The starting design was a 115-residue nanobody (VHH) modelled against a galectin from lampreys (Petromyzontidae).

Target sequence: MGSLEVPYELPVADGVNFGWCLTVRGAILDNPTGFTLNLRTADGNIALHLNPRFQDGDAGRVVVLNSLLGDSWGSEERPGEFPFAAGEPFEVRLRCCEDVFRVEVNDVIPLCDFRHRAEASSITSVHISGDVSLSAVETS

Starting nanobody: QVQLVESGGALVQPGGSLRLSCAASGFTDNIFYLRWYRQAPGKEREWVAGMYVDTGSTSYEDSVKGRFTISRDDARNTVYLQMNSLKPEDTAVYYCNVIGNKVYWGQGTQVTVSS

Predicted starting complex, target first:
């Protein structure tokens, strides 16, 4: 399987429900600044924004999660782990649970849980961009 | 200093066409969404159309699908909304909206569809 084109968009035809899982496999490019993975709604809003940043000022390397609902960004969530490395392969899984999305990286203990801020069923696409190459984007 | 300036709003007869423009300037952050919203008197602001900057993918609210087209001219830093087959219920103030690290709004342009 060759590389998927980045930025990459995957439609979600029937919304996201309990038990839905997204798996993204790829590699971090050399000299990265970061990448984003968005679960988007039809009106251009973002139910879940996942943004690993390789340089965030004094904080250094940080994973940021947020939402864009209505006309504003919500409150940032910053789990402490940064399980990504320049030039290295990665796997991200998002599992839709009843009250949260569970975020797992490289089959480690969950990176974090992100409480639902929008109805998961309103999600219509997955969008991935930034300093990655992608080998697989799959839903189950 | 970020500025979004809409123009092109006018009075038009039902069945007519109109093209709105949104001139953008002063951006220093990465922009990834371009959207049009509208607000009729006494109603909440509603999303009309959007375009993802990186893919060029577009999406539309159901009532305008097939009649309205969002587009972009990178050379002029301008976003457009082509509106065809206009109906009285399209009467509203139309707003350009740009999403990057911050959310930016224009001040709006009035579209009136009336016989």
């Amino acid at each position: 399987m060759g590389s998927l084109e980045v930025p990459y968009e995957l439609p979600v035809a029937d919304g996201v429900n309990f038990g839905w899982c997204l798996t993204v496999r790829g590699a971090i490019l050399d000299n990265p600044t970061g990448f984003t993975l968005n679960l988007r709604t039809a009106d251009g809003n973002i139910a879940l924004h996942l943004n690993p940043r390789f340089q965030d000022g004094d904080a250094g390397r940080v994973v940021v999660l947020n939402s864009l609902l209505g006309d504003s960004w919500g409150s940032e969530e910053r789990p402490g782990e940064f399980p990504f490395a320049a030039g290295e392969p990665f796997e991200v899984r998002l599992r839709c649970c009843e009250d949260v999305f569970r975020v797992e990286v490289n089959d480690v203990i969950p990176l974090c849980d992100f409480r639902h801020r929008a109805e998961a069923s309103s999600i219509t696409s997955v969008h991935i961009s930034g300093d990655v190459s992608l080998s697989a984007v799959e839903t189950s | 200093q970020v500025q979004l300036v809409e123009s092109g709003g006018a009075l038009v007869q039902p069945g007519g066409s109109l093209r709105l423009s949104c001139a953008a300037s002063g951006f220093t952050d990465n922009i990834f969404y371009l959207r049009w919203y509208r607000q009729a008197p006494g109603k909440e602001r509603e999303w009309v159309a959007g375009m993802y900057v990186d893919t060029g993918s577009t999406s539309y609210e159901d009532s305008v699908k097939g009649r309205f087209t969002i587009s972009r001219d990178d050379a002029r830093n301008t976003v457009y909304l082509q509106m065809n087959s206009l109906k009285p219920e399209d009467t509203a103030v139309y707003y350009c909206n740009v999403i990057g690290n911050k959310v930016y709004w224009g001040q709006g342009t009035q579209v009136t569809v009336s016989s």

Residues are numbered sequentially along each chain, not by an antibody scheme. Every structure and outcome described here was computed, and none has been tested in the laboratory.

In CDR1, F32 rested on target I46 and W73, Y33 lay against target G44 and hydrogen-bonded to its backbone, and R35 hydrogen-bonded to target N45. In CDR2, Y52 met target R40, while D54 and T55 touched target P7. Binder D54 and S57 formed hydrogen bonds to target H127 and E9, respectively. In CDR3, I99 sat on target L68 and G100 made a backbone hydrogen bond to target W73. The framework also contributed, with W47 against target A42 and D43, and W105 against target D71.

## Variant 1: Y33M/I99R/G100S

Y33M/I99R/G100S was predicted to improve binding over the starting design and became the current lead. M33 gave up the tyrosine's hydrogen bond but lay against both D43 and G44 of the target. R99 kept the contact with target L68, while S100 lost the bond to target W73.

The pose shifted, taking binder F32 off its partners. Binder R35 exchanged its bond to target N45 for a salt bridge with target D71, T55 gained a hydrogen bond to target E9, and Y52 reached target G44. Better pairing with the acidic residues may have helped, but no single replacement could be credited.

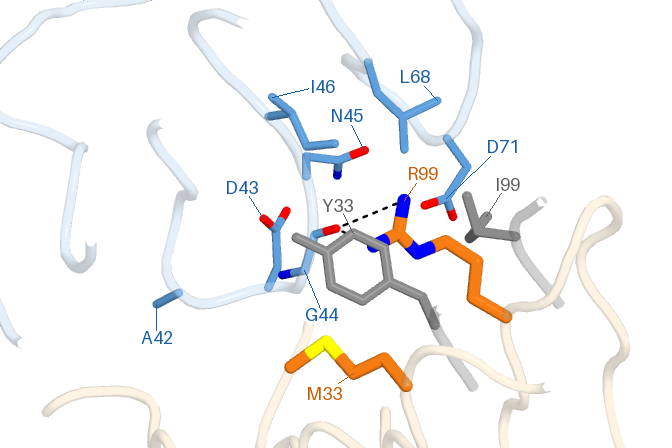
Y33M and I99R near target D43, G44, L68 and D71, with old side chains in gray, new ones in orange and target residues in blue. In every panel, a dashed line is a polar contact in that particular model; the text counts only contacts that most of the models share.

## Variant 2: F32E

F32E outperformed the current lead in silico by a wide margin and was carried forward. Neither side chain at this position held a steady contact with the target. Elsewhere, binder R99 gained a salt bridge with target D71, and binder Y52 left target G44. Replacing an unused aromatic group with a charged one may have favored this arrangement indirectly, though the contacts did not show how.

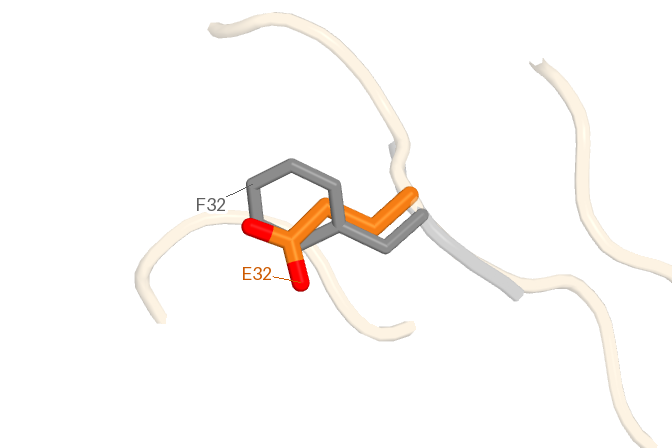
F32E, with no target residue close enough to be drawn.

## Variant 3: R35Y/S57R/S59L

R35Y/S57R/S59L was expected to reduce affinity sharply and was set aside. In the current lead, R35 bonded to the backbone of target D43 and paired with target D71. Binder S57 and S59 hydrogen-bonded to target E9 and the target A42 backbone, respectively. The variant could not be placed reliably. Tyrosine cannot supply arginine's salt bridge, a plausible cause, though either serine replacement could have contributed.

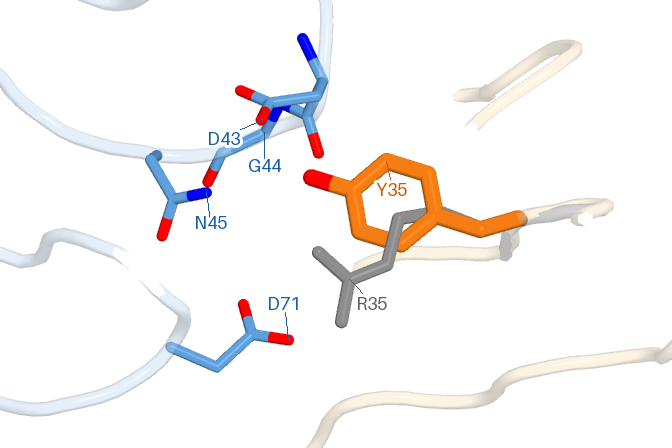
R35Y laid onto the earlier design's pose, beside target D43, G44, N45 and D71.

## Variant 4: Y52G

With Y52G, binding was predicted to improve, and this variant became the current lead. Glycine gave up the ring's contact with target R40, and binder M33 came away from target D43. In return, binder D54 settled against target H127, T55 against target E9, and R99 gained a hydrogen bond to target N45. Removing the bulky ring probably let the surrounding residues seat more closely.

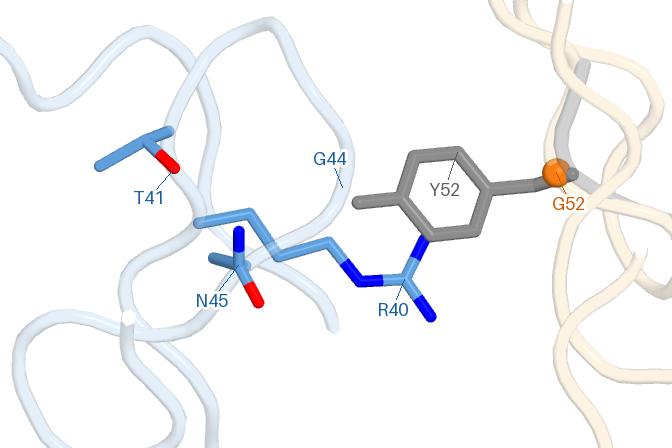
Y52G near target R40, T41, G44 and N45.

## Variant 5: R99P

R99P left predicted binding about the same and was not adopted. Proline still touched target L68 but lost arginine's salt bridge to target D71 and its hydrogen bonds to target N45 and the G44 backbone. New contacts may have compensated: binder E32 hydrogen-bonded to target S129, M33 met target R40, and R35 lay against target G44.

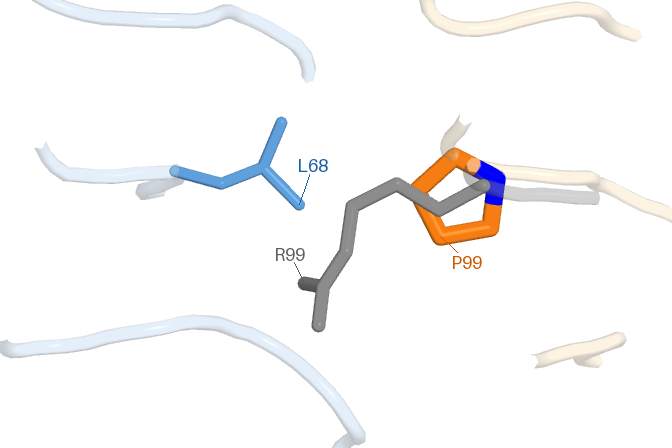
R99P beside target L68, with the old binder laid onto the new pose.

## Variant 6: M33Y/R35N/T55S

M33Y/R35N/T55S heavily underperformed the current lead in silico and was dropped. No dependable pose emerged. Asparagine is shorter than arginine and neutral, so it could not preserve the salt bridge to target D71. Serine lacks a methyl group that may have helped T55 fit against target P7 and E9, and tyrosine added bulk where M33 had met target G44. These effects could not be separated.

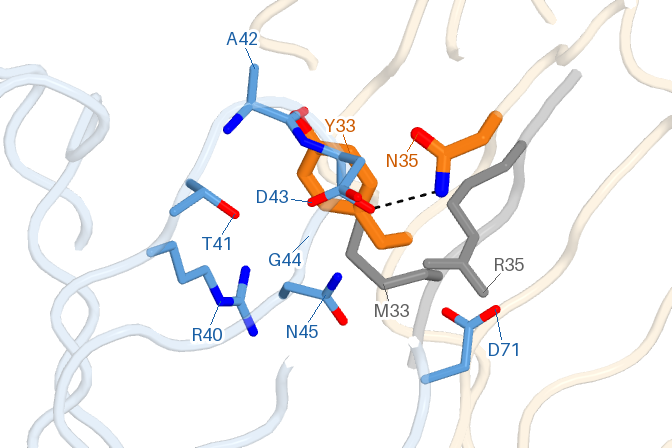
M33Y and R35N near target R40, D43, G44, N45 and D71.

## Variant 7: R99E

R99E was predicted to impair binding severely, so the current lead stood. The variant had no reliable placement. It put a negative charge where arginine had paired with target D71, making repulsion a reasonable explanation, although lost shape and hydrogen-bond donors may also have mattered.

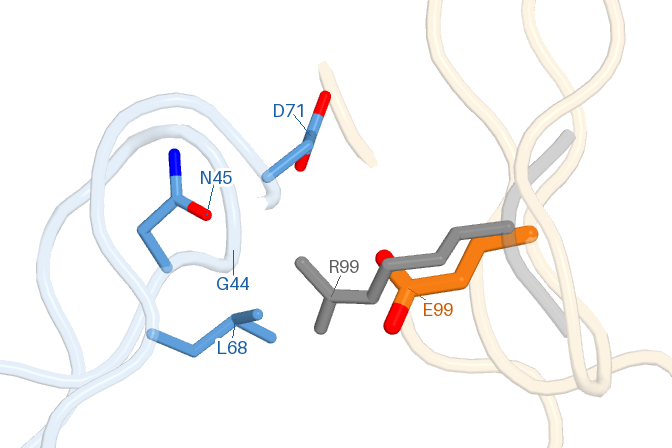
R99E laid onto the earlier design's pose, near target G44, N45, L68 and D71.

## Variant 8: S59F

S59F roughly matched the current lead in silico and was not kept. Serine had touched target A42 and hydrogen-bonded to its backbone, whereas phenylalanine leaned on target E9. The exchange of a small polar contact for aromatic packing appeared to be about even.

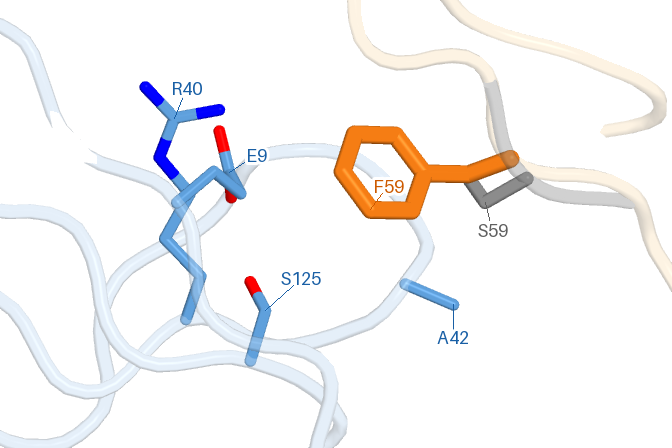
S59F among target E9, R40, A42 and S125.

## Variant 9: R99H

R99H was expected to reduce affinity greatly and went no further. No trustworthy pose was found. Histidine is shorter than arginine and mostly neutral, so it probably could not span target G44, N45 and D71. That was at best a partial explanation, since proline had lost the same bonds without a penalty.

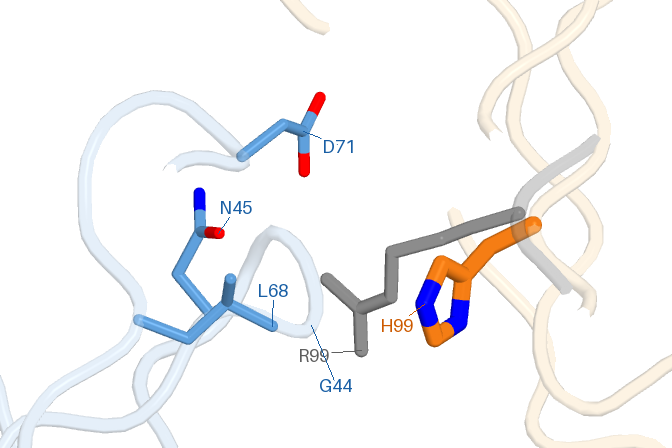
R99H laid onto the earlier design's pose, beside target G44, N45, L68 and D71.

## Variant 10: G52Y/V53I/R99I

In silico, G52Y/V53I/R99I fell far short of the current lead and was discarded. Y52 regained target R40, position 53 still had no steady partner, and I99 kept only target L68. The pose moved, bringing binder W105 onto target D71. Binder R35 lost its salt bridge to that residue, D54 its packing against target H127, and T55 its hydrogen bond to target E9. The restored packing apparently could not make up for the weakened polar network.

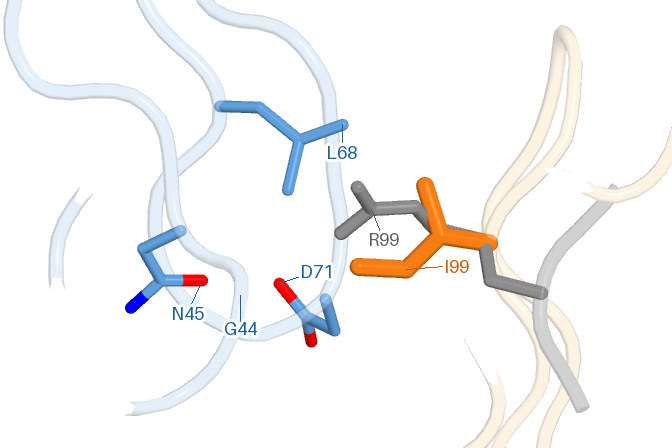
R99I near target G44, N45, L68 and D71.

## Variant 11: R35H/T55L/S59R

R35H/T55L/S59R was predicted to impair binding substantially and was not retained. Its position on the target was uncertain. All three original side chains were polar and sat at hydrogen-bonding sites: R35 at the target D43 backbone, T55 at target E9, and S59 at the target A42 backbone. Leucine has no hydroxyl and histidine is a poor salt-bridge partner for target D71, so several losses may have combined.

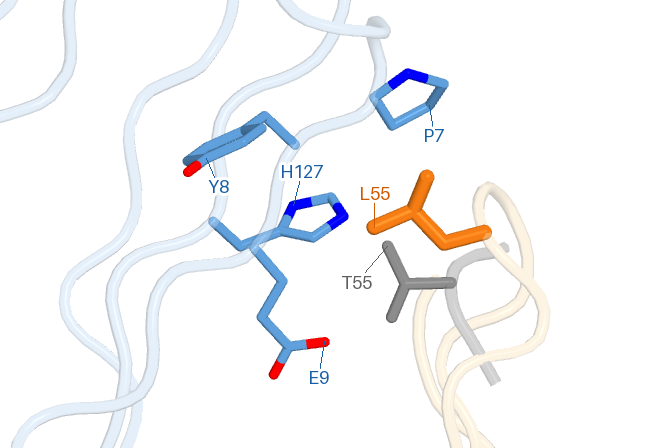
T55L beside target P7, Y8, E9 and H127.

## Variant 12: M33Y

On its own, M33Y strongly underperformed in silico, and methionine stayed. M33 had rested on target G44, but tyrosine found no steady contact and the pose shifted. Although tyrosine had bonded to that glycine in the starting design, its rigid ring seemed less suited than flexible methionine to the current lead's arrangement.

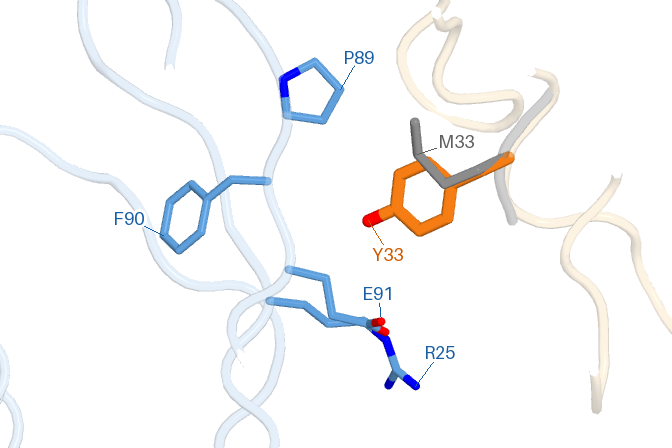
M33Y with the old binder laid onto the new pose, near target R25, P89, F90 and E91.

## Variant 13: D54M/S59V/V103Y

A large reduction in affinity was expected for D54M/S59V/V103Y, leaving the current lead in place. The variant gave no credible pose. Methionine and valine removed polar groups from positions that had hydrogen-bonded to target H127 and A42, while tyrosine enlarged a residue lying against target D71. The tolerance of S59F suggested that losing the serine's bond was not the whole cause.

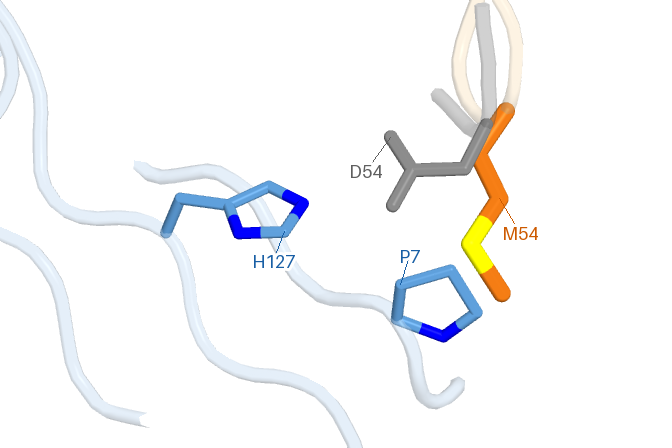
D54M laid onto the earlier design's pose, beside target P7 and H127.

## Variant 14: R35L

R35L was predicted to impair binding greatly and was rejected. The nanobody could no longer be positioned with confidence. Leucine's side chain can neither hydrogen-bond to the target D43 backbone nor pair with target D71, and this single replacement suggested that those interactions helped anchor the pose.

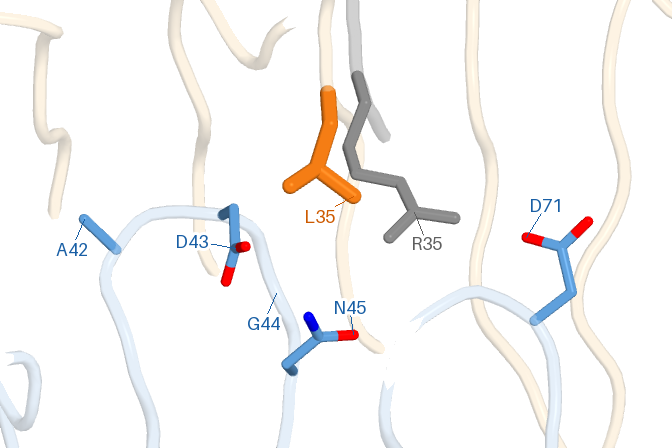
R35L near target A42, D43, G44, N45 and D71.

## Variant 15: R35I

R35I underperformed the current lead in silico by a large margin and was not taken up. Like leucine, isoleucine yielded no reliable pose. The similar result from two differently branched hydrocarbons pointed to a need for arginine's charge, reach and hydrogen bonding.

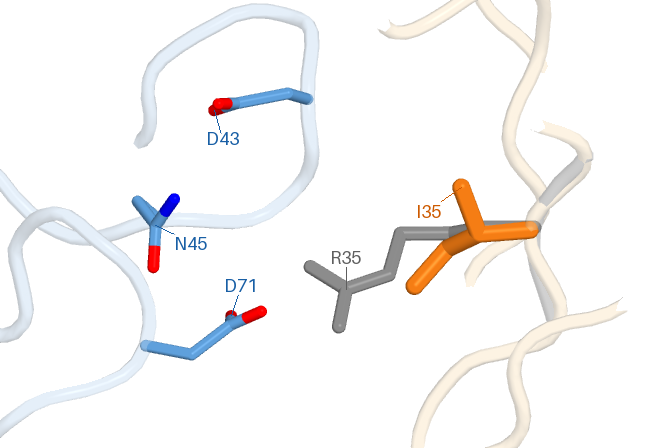
R35I laid onto the earlier design's pose, beside target D43, N45 and D71.

## The final design and what the target favors

The best design was variant 4, carrying F32E/Y33M/Y52G/I99R/G100S. It far outperformed the starting nanobody in silico, and its interface was predicted with confidence.

Final nanobody: QVQLVESGGALVQPGGSLRLSCAASGFTDNIEMLRWYRQAPGKEREWVAGMGVDTGSTSYEDSVKGRFTISRDDARNTVYLQMNSLKPEDTAVYYCNVRSNKVYWGQGTQVTVSS

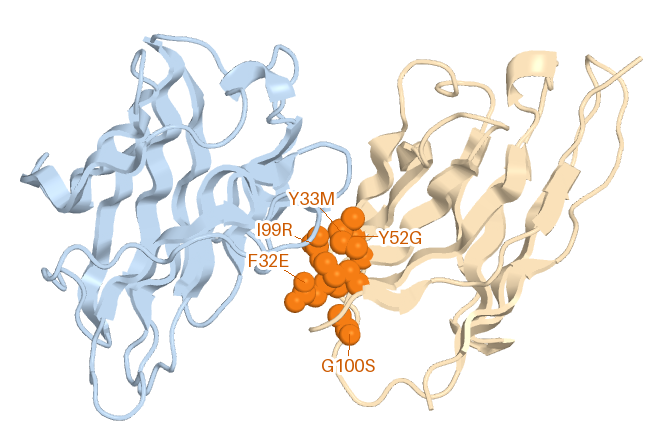
The whole final complex, with the target in pale blue, the binder in pale orange and side chains that differ from the start as orange spheres.

The predictions favored a binder that gripped the target's A42 to N45 stretch and brought positive charge to its loop residue D71. Binder R35 was the clearest requirement, as every variant lacking it fared far worse. Binder R99 added a second salt bridge to target D71 and contacts with target G44, N45 and L68. Proline was the only replacement there that held level.

Around these arginines, the favored interface used flexible M33 against target G44 and aromatic W47 against target A42 and D43. Short polar D54 and T55 bonded to target H127 and E9, and compact V103 touched target D71, although none of these three was tested alone. The predictions also preferred glycine at binder position 52 and glutamate at 32, neither in steady contact, and accepted serine or phenylalanine at 59. They argued against aliphatic residues at binder position 35, glutamate or histidine at 99, and tyrosine at 33 or 52.